User: The target is a DUF5615 domain-containing protein.

Target sequence: MKAALQASNGVRVEGVTEDNVVAVLEAMARGGNAVVSSDADPDNVFIQVWLRDNGVYQLEYRAGKPTRHYQTLTVSRDKVAAAFAGWLADDESWKEAFQWKDIGDWFG

Starting nanobody, numbered sequentially along the chain: QLQLVESGGGLVQAGGSLRLSCTASGSTDRMGWFRQGPGKEREFVAYIGPDGSRTYYADSVKGRFTISRDNAKNTLYLQMNSLKSEDTAVYYCAAAADPEDVEKVWGKGTRVTVSS

Predicted complex (target, then binder):
């Protein structure tokens, strides 16, 4: 999937790769975030993560429209990296590593 | 239990501006504004993520309304500019108490009336 990365530390990458994502996650401080957005529909097709001050990653993705928006929490940076890699590969299997909460009602 | 209190509603002329506030009794996760116009169902207005960095708007308010939050004060804001008669509604603050909660805690609402 053609996509762009934007991180709170100022990193921006067009045509983002898994290695770019791993680097951003390794450098991420508490309070930091990163989003990878599809070039085709960046407002509605993306995956994002926020590293909360307590060290928990809040991982979210939007699957085509605002009301298809899902959230999960994990302490595992490796699981977050795998999710971004799977998403970039346009693969559904990465979703199985998490218990997703549907928060779509918050957007419409 | 988390409580939300909206304020700042009132009567305003079309083209005018109004700023709504919502004070929470404690810390909150995601927050949003919704509204219910006369004879209508409650509808989405704006969303803000827990750290204030992600915002989303209903198409009908984009460019006119701005959502923001001050987490030190447990307060959510909605700056409403270029108000139209169709913005007349009761405006409701919504918040999740915790990241794990998908359900909304609702305020009692504040009434906005836009006159021509």
């Amino acid at each position: 999937m053609k996509a762009a990365l934007q991180a709170s530390n100022g990193v921006r990458v067009e045509g983002v790769t898994e290695d770019n994502v791993v680097a951003v996650l390794e450098a991420m401080a508490r309070g930091g975030n990163a989003v990878v957005s599809s070039d085709a529909d960046p407002d509605n097709v993306f995956i994002q993560v926020w590293l909360r001050d307590n060290g928990v990653y809040q991982l979210e993705y939007r699957a085509g429209k605002p009301t298809r928006h899902y959230q999960t929490l994990t302490v595992s940076r490796d699981k977050v990296a795998a999710a971004f890699a799977g998403w970039l590969a346009d693969d559904e299997s990465w979703k199985e590593a998490f218990q997703w909460k549907d928060i779509g009602d918050w957007f419409g | 239990q988390l409580q939300l209190v909206e304020s700042g509603g009132g009567l305003v002329q079309a083209g005018g501006s109004l700023r709504l506030s919502c004070t929470a009794s404690g810390s909150t996760d995601r927050m949003g504004w919704f509204r219910q116009g006369p004879g209508k169902e409650r509808e989405f207005v704006a969303y803000i993520g827990p750290d204030g960095s992600r915002t989303y708007y209903a198409d009908s308010v984009k460019g006119r309304f701005t959502i923001s939050r001050d987490n030190a004060k447990n307060t959510l804001y909605l700056q409403m500019n270029s108000l139209k008669s169709e913005d007349t509604a009761v405006y409701y603050c919504a918040a999740a108490a915790d990241p794990e909660d998908v359900e909304k805690v609702w305020g009692k609402g504040t009434r906005v009336t836009v006159s021509s």

Expert: Every structure and effect here is a computed prediction, unconfirmed by experiment.

User: Would you keep the nanobody mutant Tyr47Glu/Ala96Ile or drop it?

Expert: Drop it; predicted binding suffers, so the starting design remains the reference. Binder Tyr47 lies against target Trp106 and Phe107, whereas Glu47 reaches only Phe107. Binder position 96 touches target Trp106 either way. New polar contacts form elsewhere, but binder Val102 loses its backbone hydrogen bond to that tryptophan. A carboxylate probably suits this aromatic patch poorly, though either substitution could be responsible.

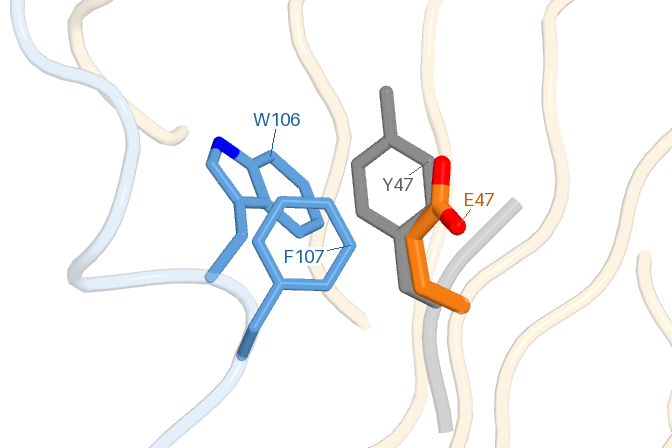
Tyr47Glu beside target Trp106 and Phe107, with the old side chain gray, the new one orange and target residues blue. Dashes in these pictures mark polar contacts in a single prediction; a bond that most other predictions lack is treated as absent in the text.

User: Would Arg30Ile/Ala95Trp bind more weakly than the reference, or more strongly?

Expert: Far more weakly, by prediction. In the reference, binder Arg30 hydrogen-bonds to target Gln71 and rests against Ile103 and Trp106, while binder Ala95 only grazes that tryptophan. The mutant cannot be placed reliably, so its contacts are unknown. Isoleucine has no side-chain hydrogen bond to offer, and tryptophan may be too large for position 95.

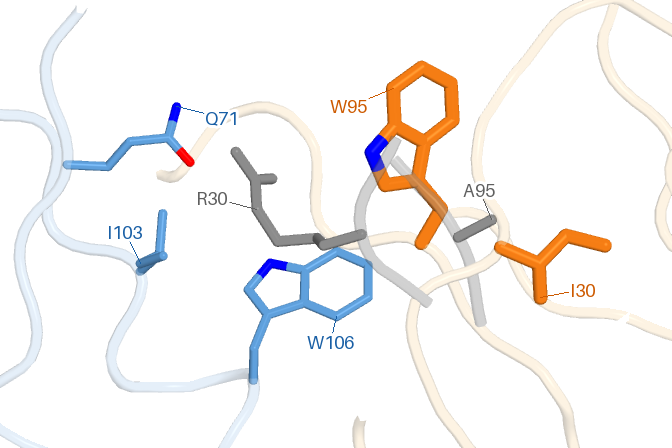
Arg30Ile/Ala95Trp laid onto the reference pose, with target Gln71, Ile103 and Trp106.

User: True or false: Asp29Lys/Tyr47Phe strengthens binding.

Expert: False; predicted binding gets much weaker, and no dependable pose emerges. Binder Asp29 forms a salt bridge with target Arg52, so lysine could turn attraction into repulsion. Binder Phe47 retains the ring that meets target Trp106 and Phe107 in the reference, but lacks the hydroxyl. The two effects cannot be separated here.

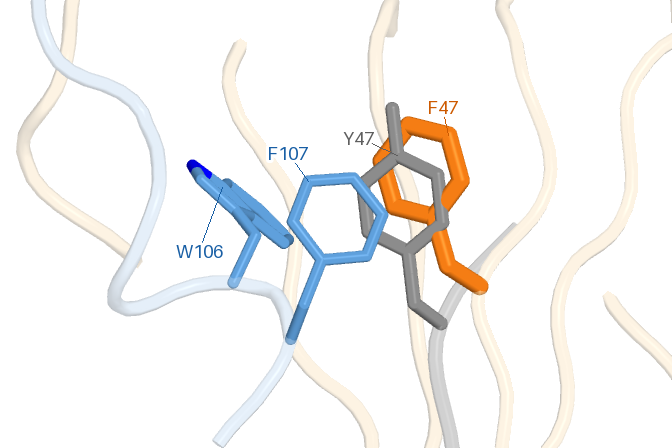
Tyr47Phe beside target Trp106 and Phe107.

User: Would you keep Met31Leu/Tyr56Glu or drop it?

Expert: Either way; predicted binding hardly shifts, and the reference stays. Binder position 31 only brushes target Trp106 before and after. Binder Tyr56 leans on target Arg62 and Phe107, and Glu56 keeps the Phe107 contact while forming a salt bridge with Arg62. That pairing may offset the contacts that binder Phe34 and Val102 lose with target Trp106.

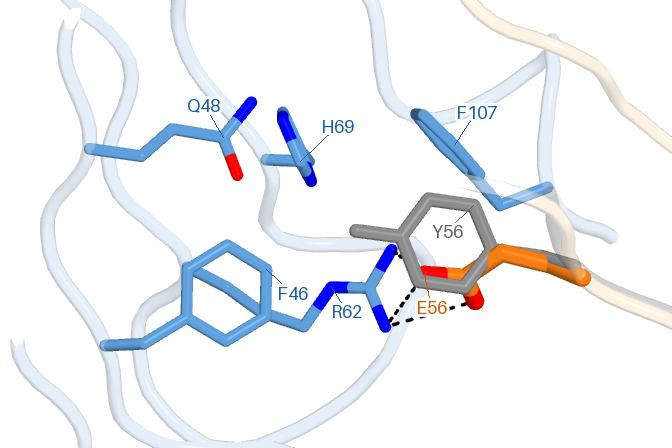
Tyr56Glu among target Phe46, Gln48, Arg62, His69 and Phe107.

User: Would Val102Ile/Lys104Pro make binding weaker or stronger?

Expert: Much weaker, the prediction says. Both positions lie in the binder's CDR3 loop. Ile102 keeps the backbone hydrogen bond to target Trp106 but loses valine's contact with target Lys101. Binder Pro104 still touches the tryptophan, yet gives up lysine's hydrogen bond to the backbone of target Asp105. Proline may also restrict the loop's shape.

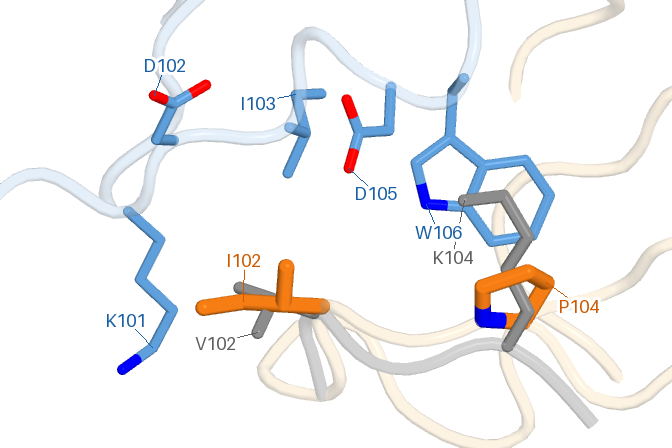
Val102Ile/Lys104Pro with target Lys101, Ile103, Asp105 and Trp106.

User: True or false: Arg30Lys/Tyr56His strengthens binding.

Expert: True, predicted binding improves, and this mutant becomes the reference. Like arginine, binder Lys30 hydrogen-bonds to target Gln71 and lies against Ile103 and Trp106. Binder His56 stays on target Phe107 and exchanges Arg62 for Pro66. Elsewhere, binder Pro50 reaches target Arg52, and binder Asp51 and Glu100 gain hydrogen bonds to target Asn33 and Lys101, respectively. These adjustments may help, but this pair alone cannot show which substitution matters.

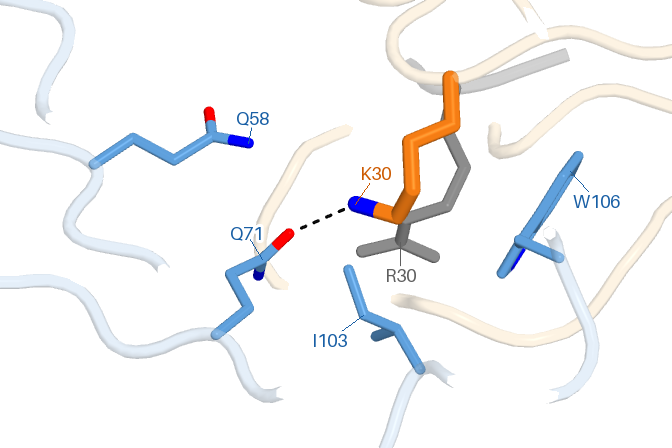
Arg30Lys with target Gln58, Gln71, Ile103 and Trp106.

User: Is Met31Leu/Pro50Tyr one to keep or to drop?

Expert: Drop it; modelled binding suffers badly. Binder position 31 remains at the fringe, and Tyr50, in CDR2, meets target Trp50 and Arg52 just as proline does. Neighboring binder Asp51 loses a hydrogen bond to target Trp50, while binder Pro99 gains contact with target Arg52. Such modest differences do not explain so large a fall.

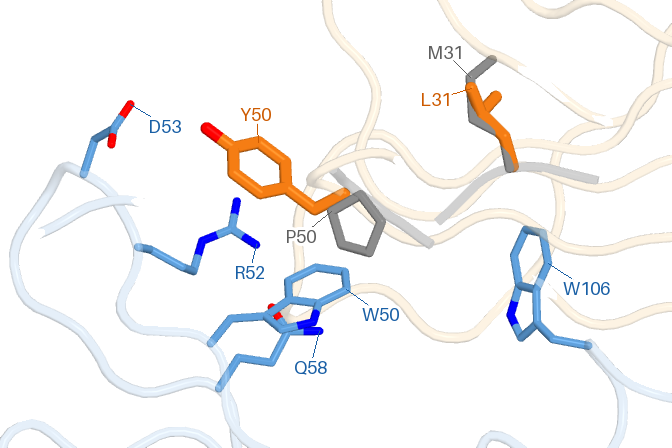
Met31Leu/Pro50Tyr with target Trp50, Arg52, Asp53, Gln58 and Trp106.

User: Would Tyr47Met/His56Leu bind more weakly than the reference, or more strongly?

Expert: Far more weakly, as modelled. Binder Met47 still meets target Trp106 and Phe107, while binder Leu56 keeps target Phe107 but loses Pro66. Binder Lys30, Phe44 and Pro50 also shed contacts, and binder Asp51 and Asp59 come close to target Asp53 and Asp43, respectively. Replacing both rings with aliphatic chains may loosen the fit and bring like charges together.

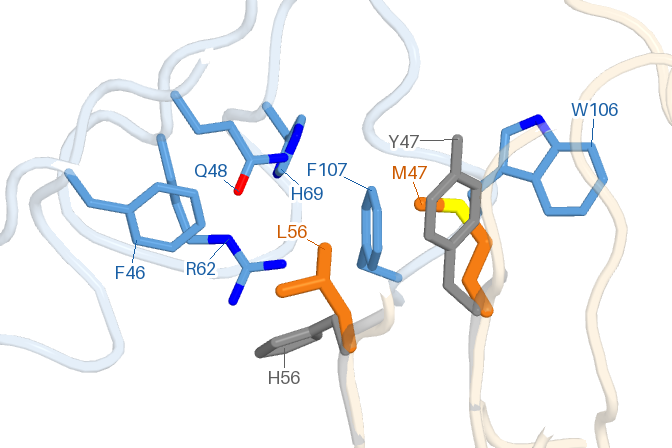
Tyr47Met/His56Leu near target Phe46, Arg62, Trp106 and Phe107, with the reference binder laid onto the mutant's pose.

User: True or false: Lys30Arg strengthens binding.

Expert: False; computed binding gets weaker, so the binder keeps Lys30. Both side chains hydrogen-bond to target Gln71 and touch Ile103 and Trp106. With arginine, however, binder Pro50 loses target Arg52 and binder Val102 loses target Ile103. This single reversal isolates a preference for lysine, perhaps because its smaller charged tip lets the surrounding loops settle closer.

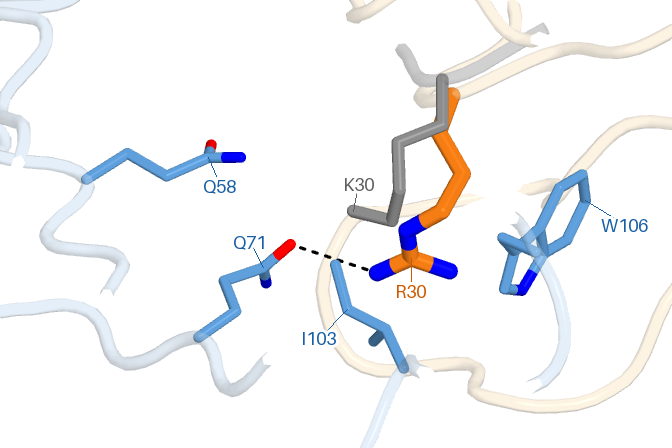
Lys30Arg with target Gln58, Gln71, Ile103 and Trp106.

User: Would you keep Tyr47Phe/Val102Trp or drop it?

Expert: Drop it; predicted binding falls steeply, and the mutant's placement is uncertain. In the reference, binder Val102 nestles against target Lys101 and Ile103 and makes a backbone hydrogen bond to target Trp106. An indole may not fit there. However, both mutants containing Tyr47Phe lack a reliable pose, so the missing hydroxyl is also a suspect.

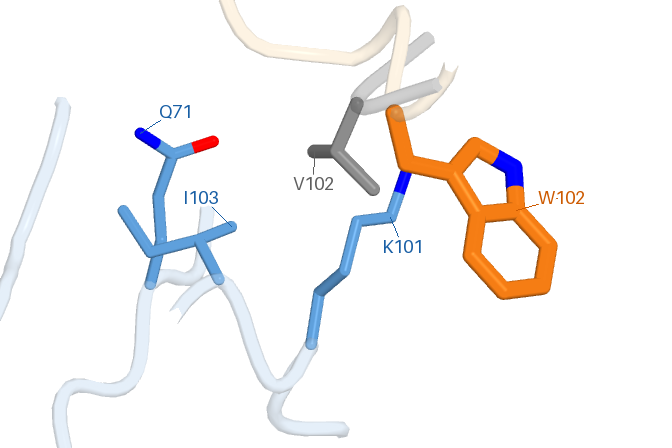
Val102Trp with target Gln71, Lys101 and Ile103.

User: Would Lys30Arg/Lys104Pro make binding weaker or stronger?

Expert: Much weaker, by prediction. Binder Arg30 keeps lysine's partners. Binder Pro104 remains against target Trp106 but forfeits Lys104's salt bridge and hydrogen bond with target Asp105. The fall is larger than with Lys30Arg alone, which suggests that proline adds its own cost, through those lost bonds or a constrained backbone.

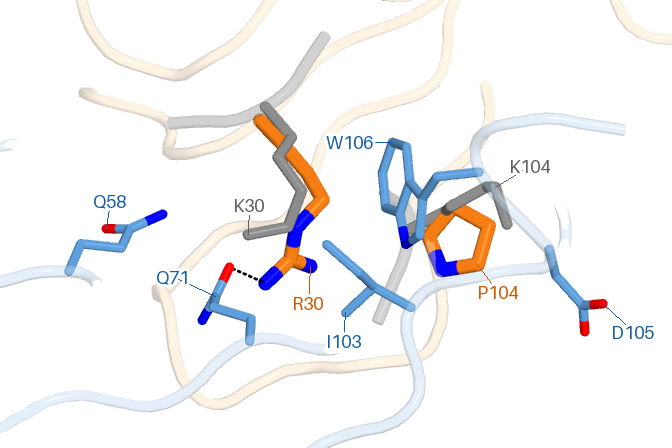
Lys30Arg/Lys104Pro with target Gln71, Ile103, Asp105 and Trp106.

User: True or false: His56Phe strengthens binding.

Expert: True, modelled binding improves, and Phe56 joins Lys30 in the reference. Binder His56 touches target Pro66 and Phe107, whereas phenylalanine sits against target Phe46, Arg62 and Phe107. A nonpolar ring plausibly suits a site lined by aromatic rings and an arginine. Binder Phe34 also regains target Trp106, although binder Asp51 loses its hydrogen bond to target Asn33.

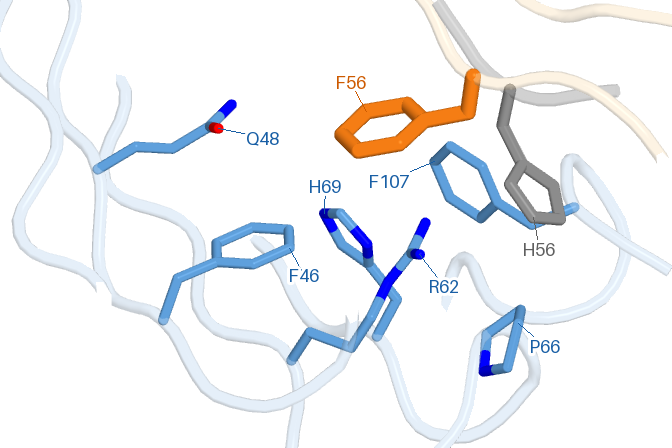
His56Phe among target Phe46, Arg62, Pro66 and Phe107.

User: Would you keep Pro50Leu or drop it?

Expert: Either way; computed binding is about the same, so the reference retains Pro50. Leucine rests on target Trp50 as proline does, and no other contact changes. One nonpolar side chain seems to stand in for the other.

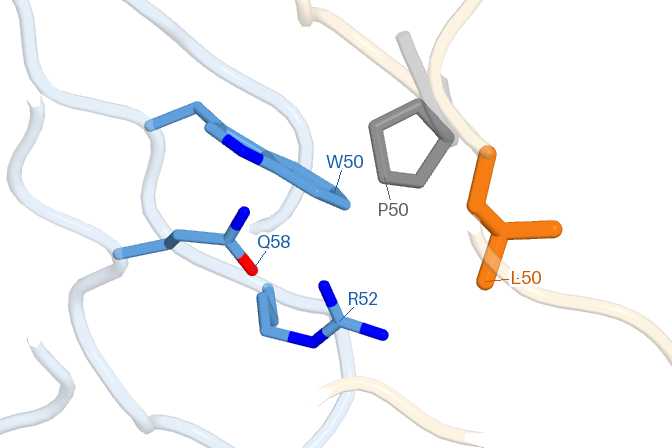
Pro50Leu beside target Trp50, Arg52 and Gln58.

User: Would Glu103Met bind more weakly than the reference, or more strongly?

Expert: Far more weakly, according to the prediction, with no trustworthy pose. Binder Glu103 only skims target Trp106, so its direct contacts do not explain the result. It may help hold CDR3 in shape or contribute a useful charge.

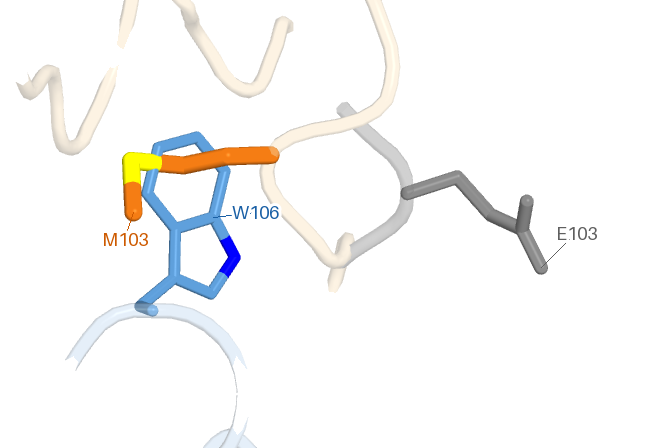
Glu103Met laid onto the reference pose, beside target Trp106.

User: True or false: Pro50Gly strengthens binding.

Expert: False; predicted binding is essentially unchanged, and the reference stays. Lacking a side chain, binder Gly50 gives up most of proline's contact with target Trp50. Together with the leucine result, this suggests that neither proline's rigidity nor its packing contributes much here.

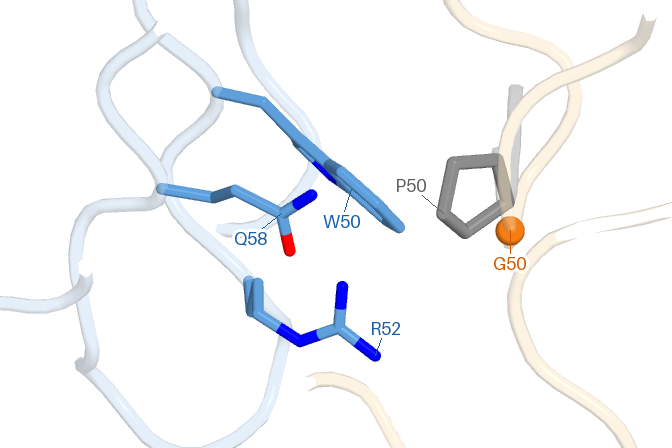
Pro50Gly beside target Trp50, Arg52 and Gln58.

User: Is Phe56Ile/Ala95Ile one to keep or to drop?

Expert: Drop it; expected binding suffers greatly. Binder Ile56 loses target Phe46 and scarcely reaches Arg62 and Phe107, and the binder's pose moves. Binder Ile95, like alanine, hardly meets target Trp106. A branched chain may fill the ring's site poorly, or extra bulk at 95 may disturb CDR3.

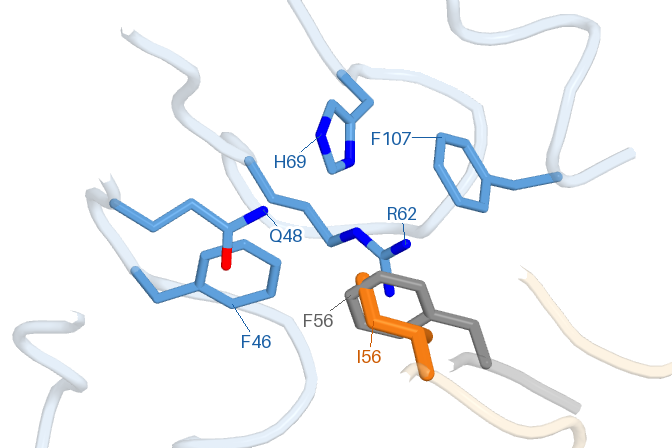
Phe56Ile among target Phe46, Gln48, Arg62, His69 and Phe107.

User: Would Arg54Val make binding weaker or stronger?

Expert: Much weaker, as computed. Binder Arg54 lies along target Val35 and Gln48 and hydrogen-bonds to the latter. Valine only just reaches that glutamine, and binder Pro99 also loses target Leu73. As this is a lone substitution, arginine's reach and hydrogen-bonding tip probably matter.

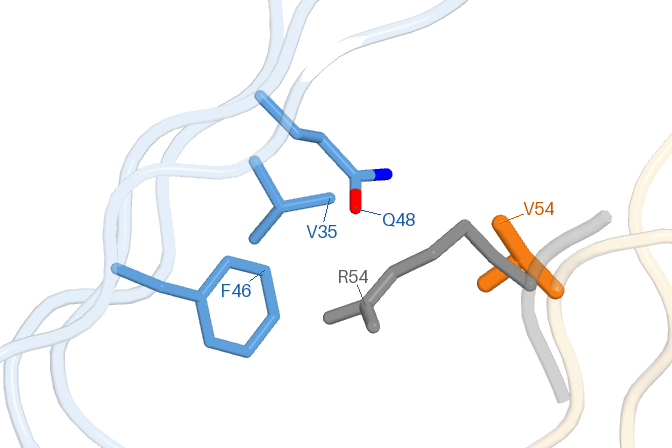
Arg54Val with target Val35, Phe46 and Gln48.

User: True or false: Gly49Tyr/Pro50Trp strengthens binding.

Expert: True, predicted binding improves, and both substitutions enter the reference. Binder Gly49 has no consistent partner, whereas Tyr49 hydrogen-bonds to target Gln48, Glu60 and His69 and presses against target Trp50 and Glu60. The binder's new Trp50 keeps proline's contact with the target's Trp50 and extends to target Arg52 and Gln58. Binder Asp51 and Arg54 give up some packing, but the added rings appear to cover underused surface, with tyrosine's hydroxyl suiting a polar cluster. Neither substitution can be credited alone.

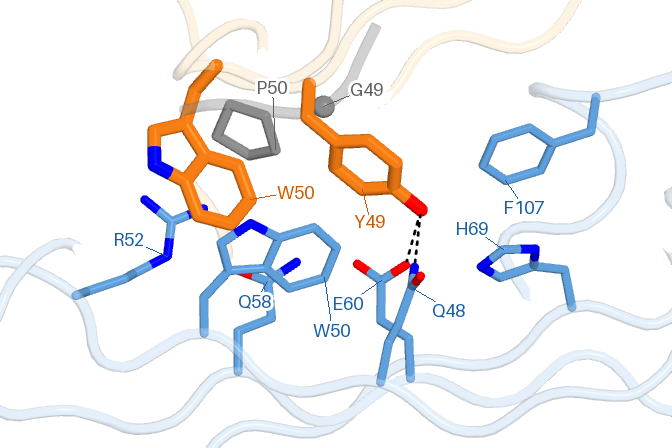
Gly49Tyr/Pro50Trp with target Gln48, Trp50, Arg52, Gln58, Glu60 and His69.

User: Would you keep Asp51Phe/Phe56Tyr or drop it?

Expert: Drop it; modelled binding suffers. Binder Phe51 trades aspartate's hydrogen bond to target Trp50 for packing against that residue and target Asn33. Binder Tyr56 keeps phenylalanine's partners and adds a hydrogen bond to target Gln48. Meanwhile, binder Tyr49 loses its bond to target His69, and binder Trp50 loses target Arg52 and Gln58. The new contacts seem to come at their neighbors' expense.

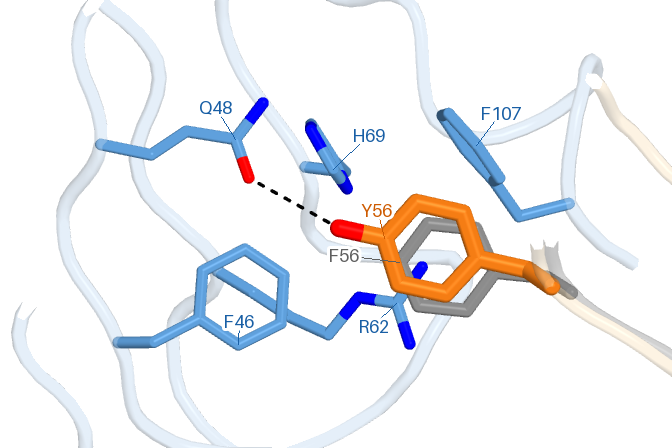
Phe56Tyr among target Phe46, Gln48, Arg62, His69 and Phe107.

User: Which design comes out best overall?

Expert: The Arg30Lys/Gly49Tyr/Pro50Trp/Tyr56Phe mutant, which is predicted to bind far better than the starting nanobody and has a confidently modelled interface.

Its sequence: QLQLVESGGGLVQAGGSLRLSCTASGSTDKMGWFRQGPGKEREFVAYIYWDGSRTFYADSVKGRFTISRDNAKNTLYLQMNSLKSEDTAVYYCAAAADPEDVEKVWGKGTRVTVSS

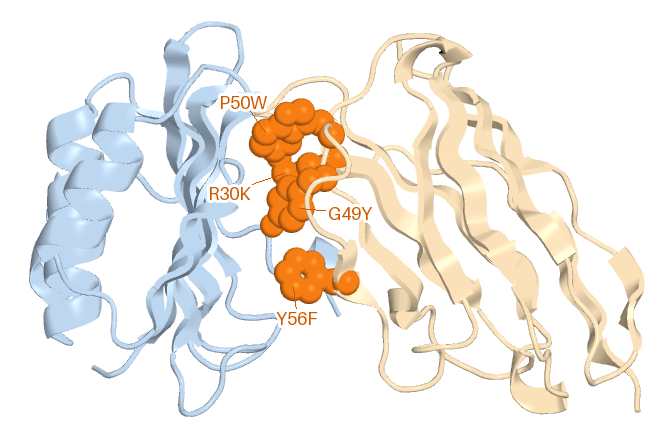
The whole final complex, with the target pale blue, the binder pale orange and side chains that differ from the start as orange spheres.

User: What does this target want from a binder?

Expert: The predictions favor a largely nonpolar cradle around target Trp106 and Phe107, built from binder Phe34, Phe44, Tyr47, Ala94 and Ala96. Polar contacts surround it: binder Lys30, preferred over arginine, bonds to target Gln71, binder Lys104 pairs with target Asp105, and binder Val102 makes a backbone hydrogen bond to target Trp106. Farther out, binder Asp29 pairs with target Arg52.

In and around CDR2, they favor phenylalanine at 56 against target Phe46, Arg62 and Phe107, and a long hydrogen-bond donor, arginine, at 54 for target Gln48. Binder Tyr49 and Trp50 are favored as a pair, covering target Trp50 and its polar neighbors. Binder position 50 also tolerates leucine or glycine, but a ring there is no guarantee, since tyrosine fares badly alongside Met31Leu.

The predictions argue most directly against Arg54Val, Lys104Pro and Glu103Met, the last despite that position's minimal target contact. They also disfavor mutants that replace binder Tyr47 or Asp51, reverse the charge at 29, put aliphatic chains at 56, or enlarge 95, 96 or 102, although those warnings rest on paired substitutions and the individual causes remain uncertain.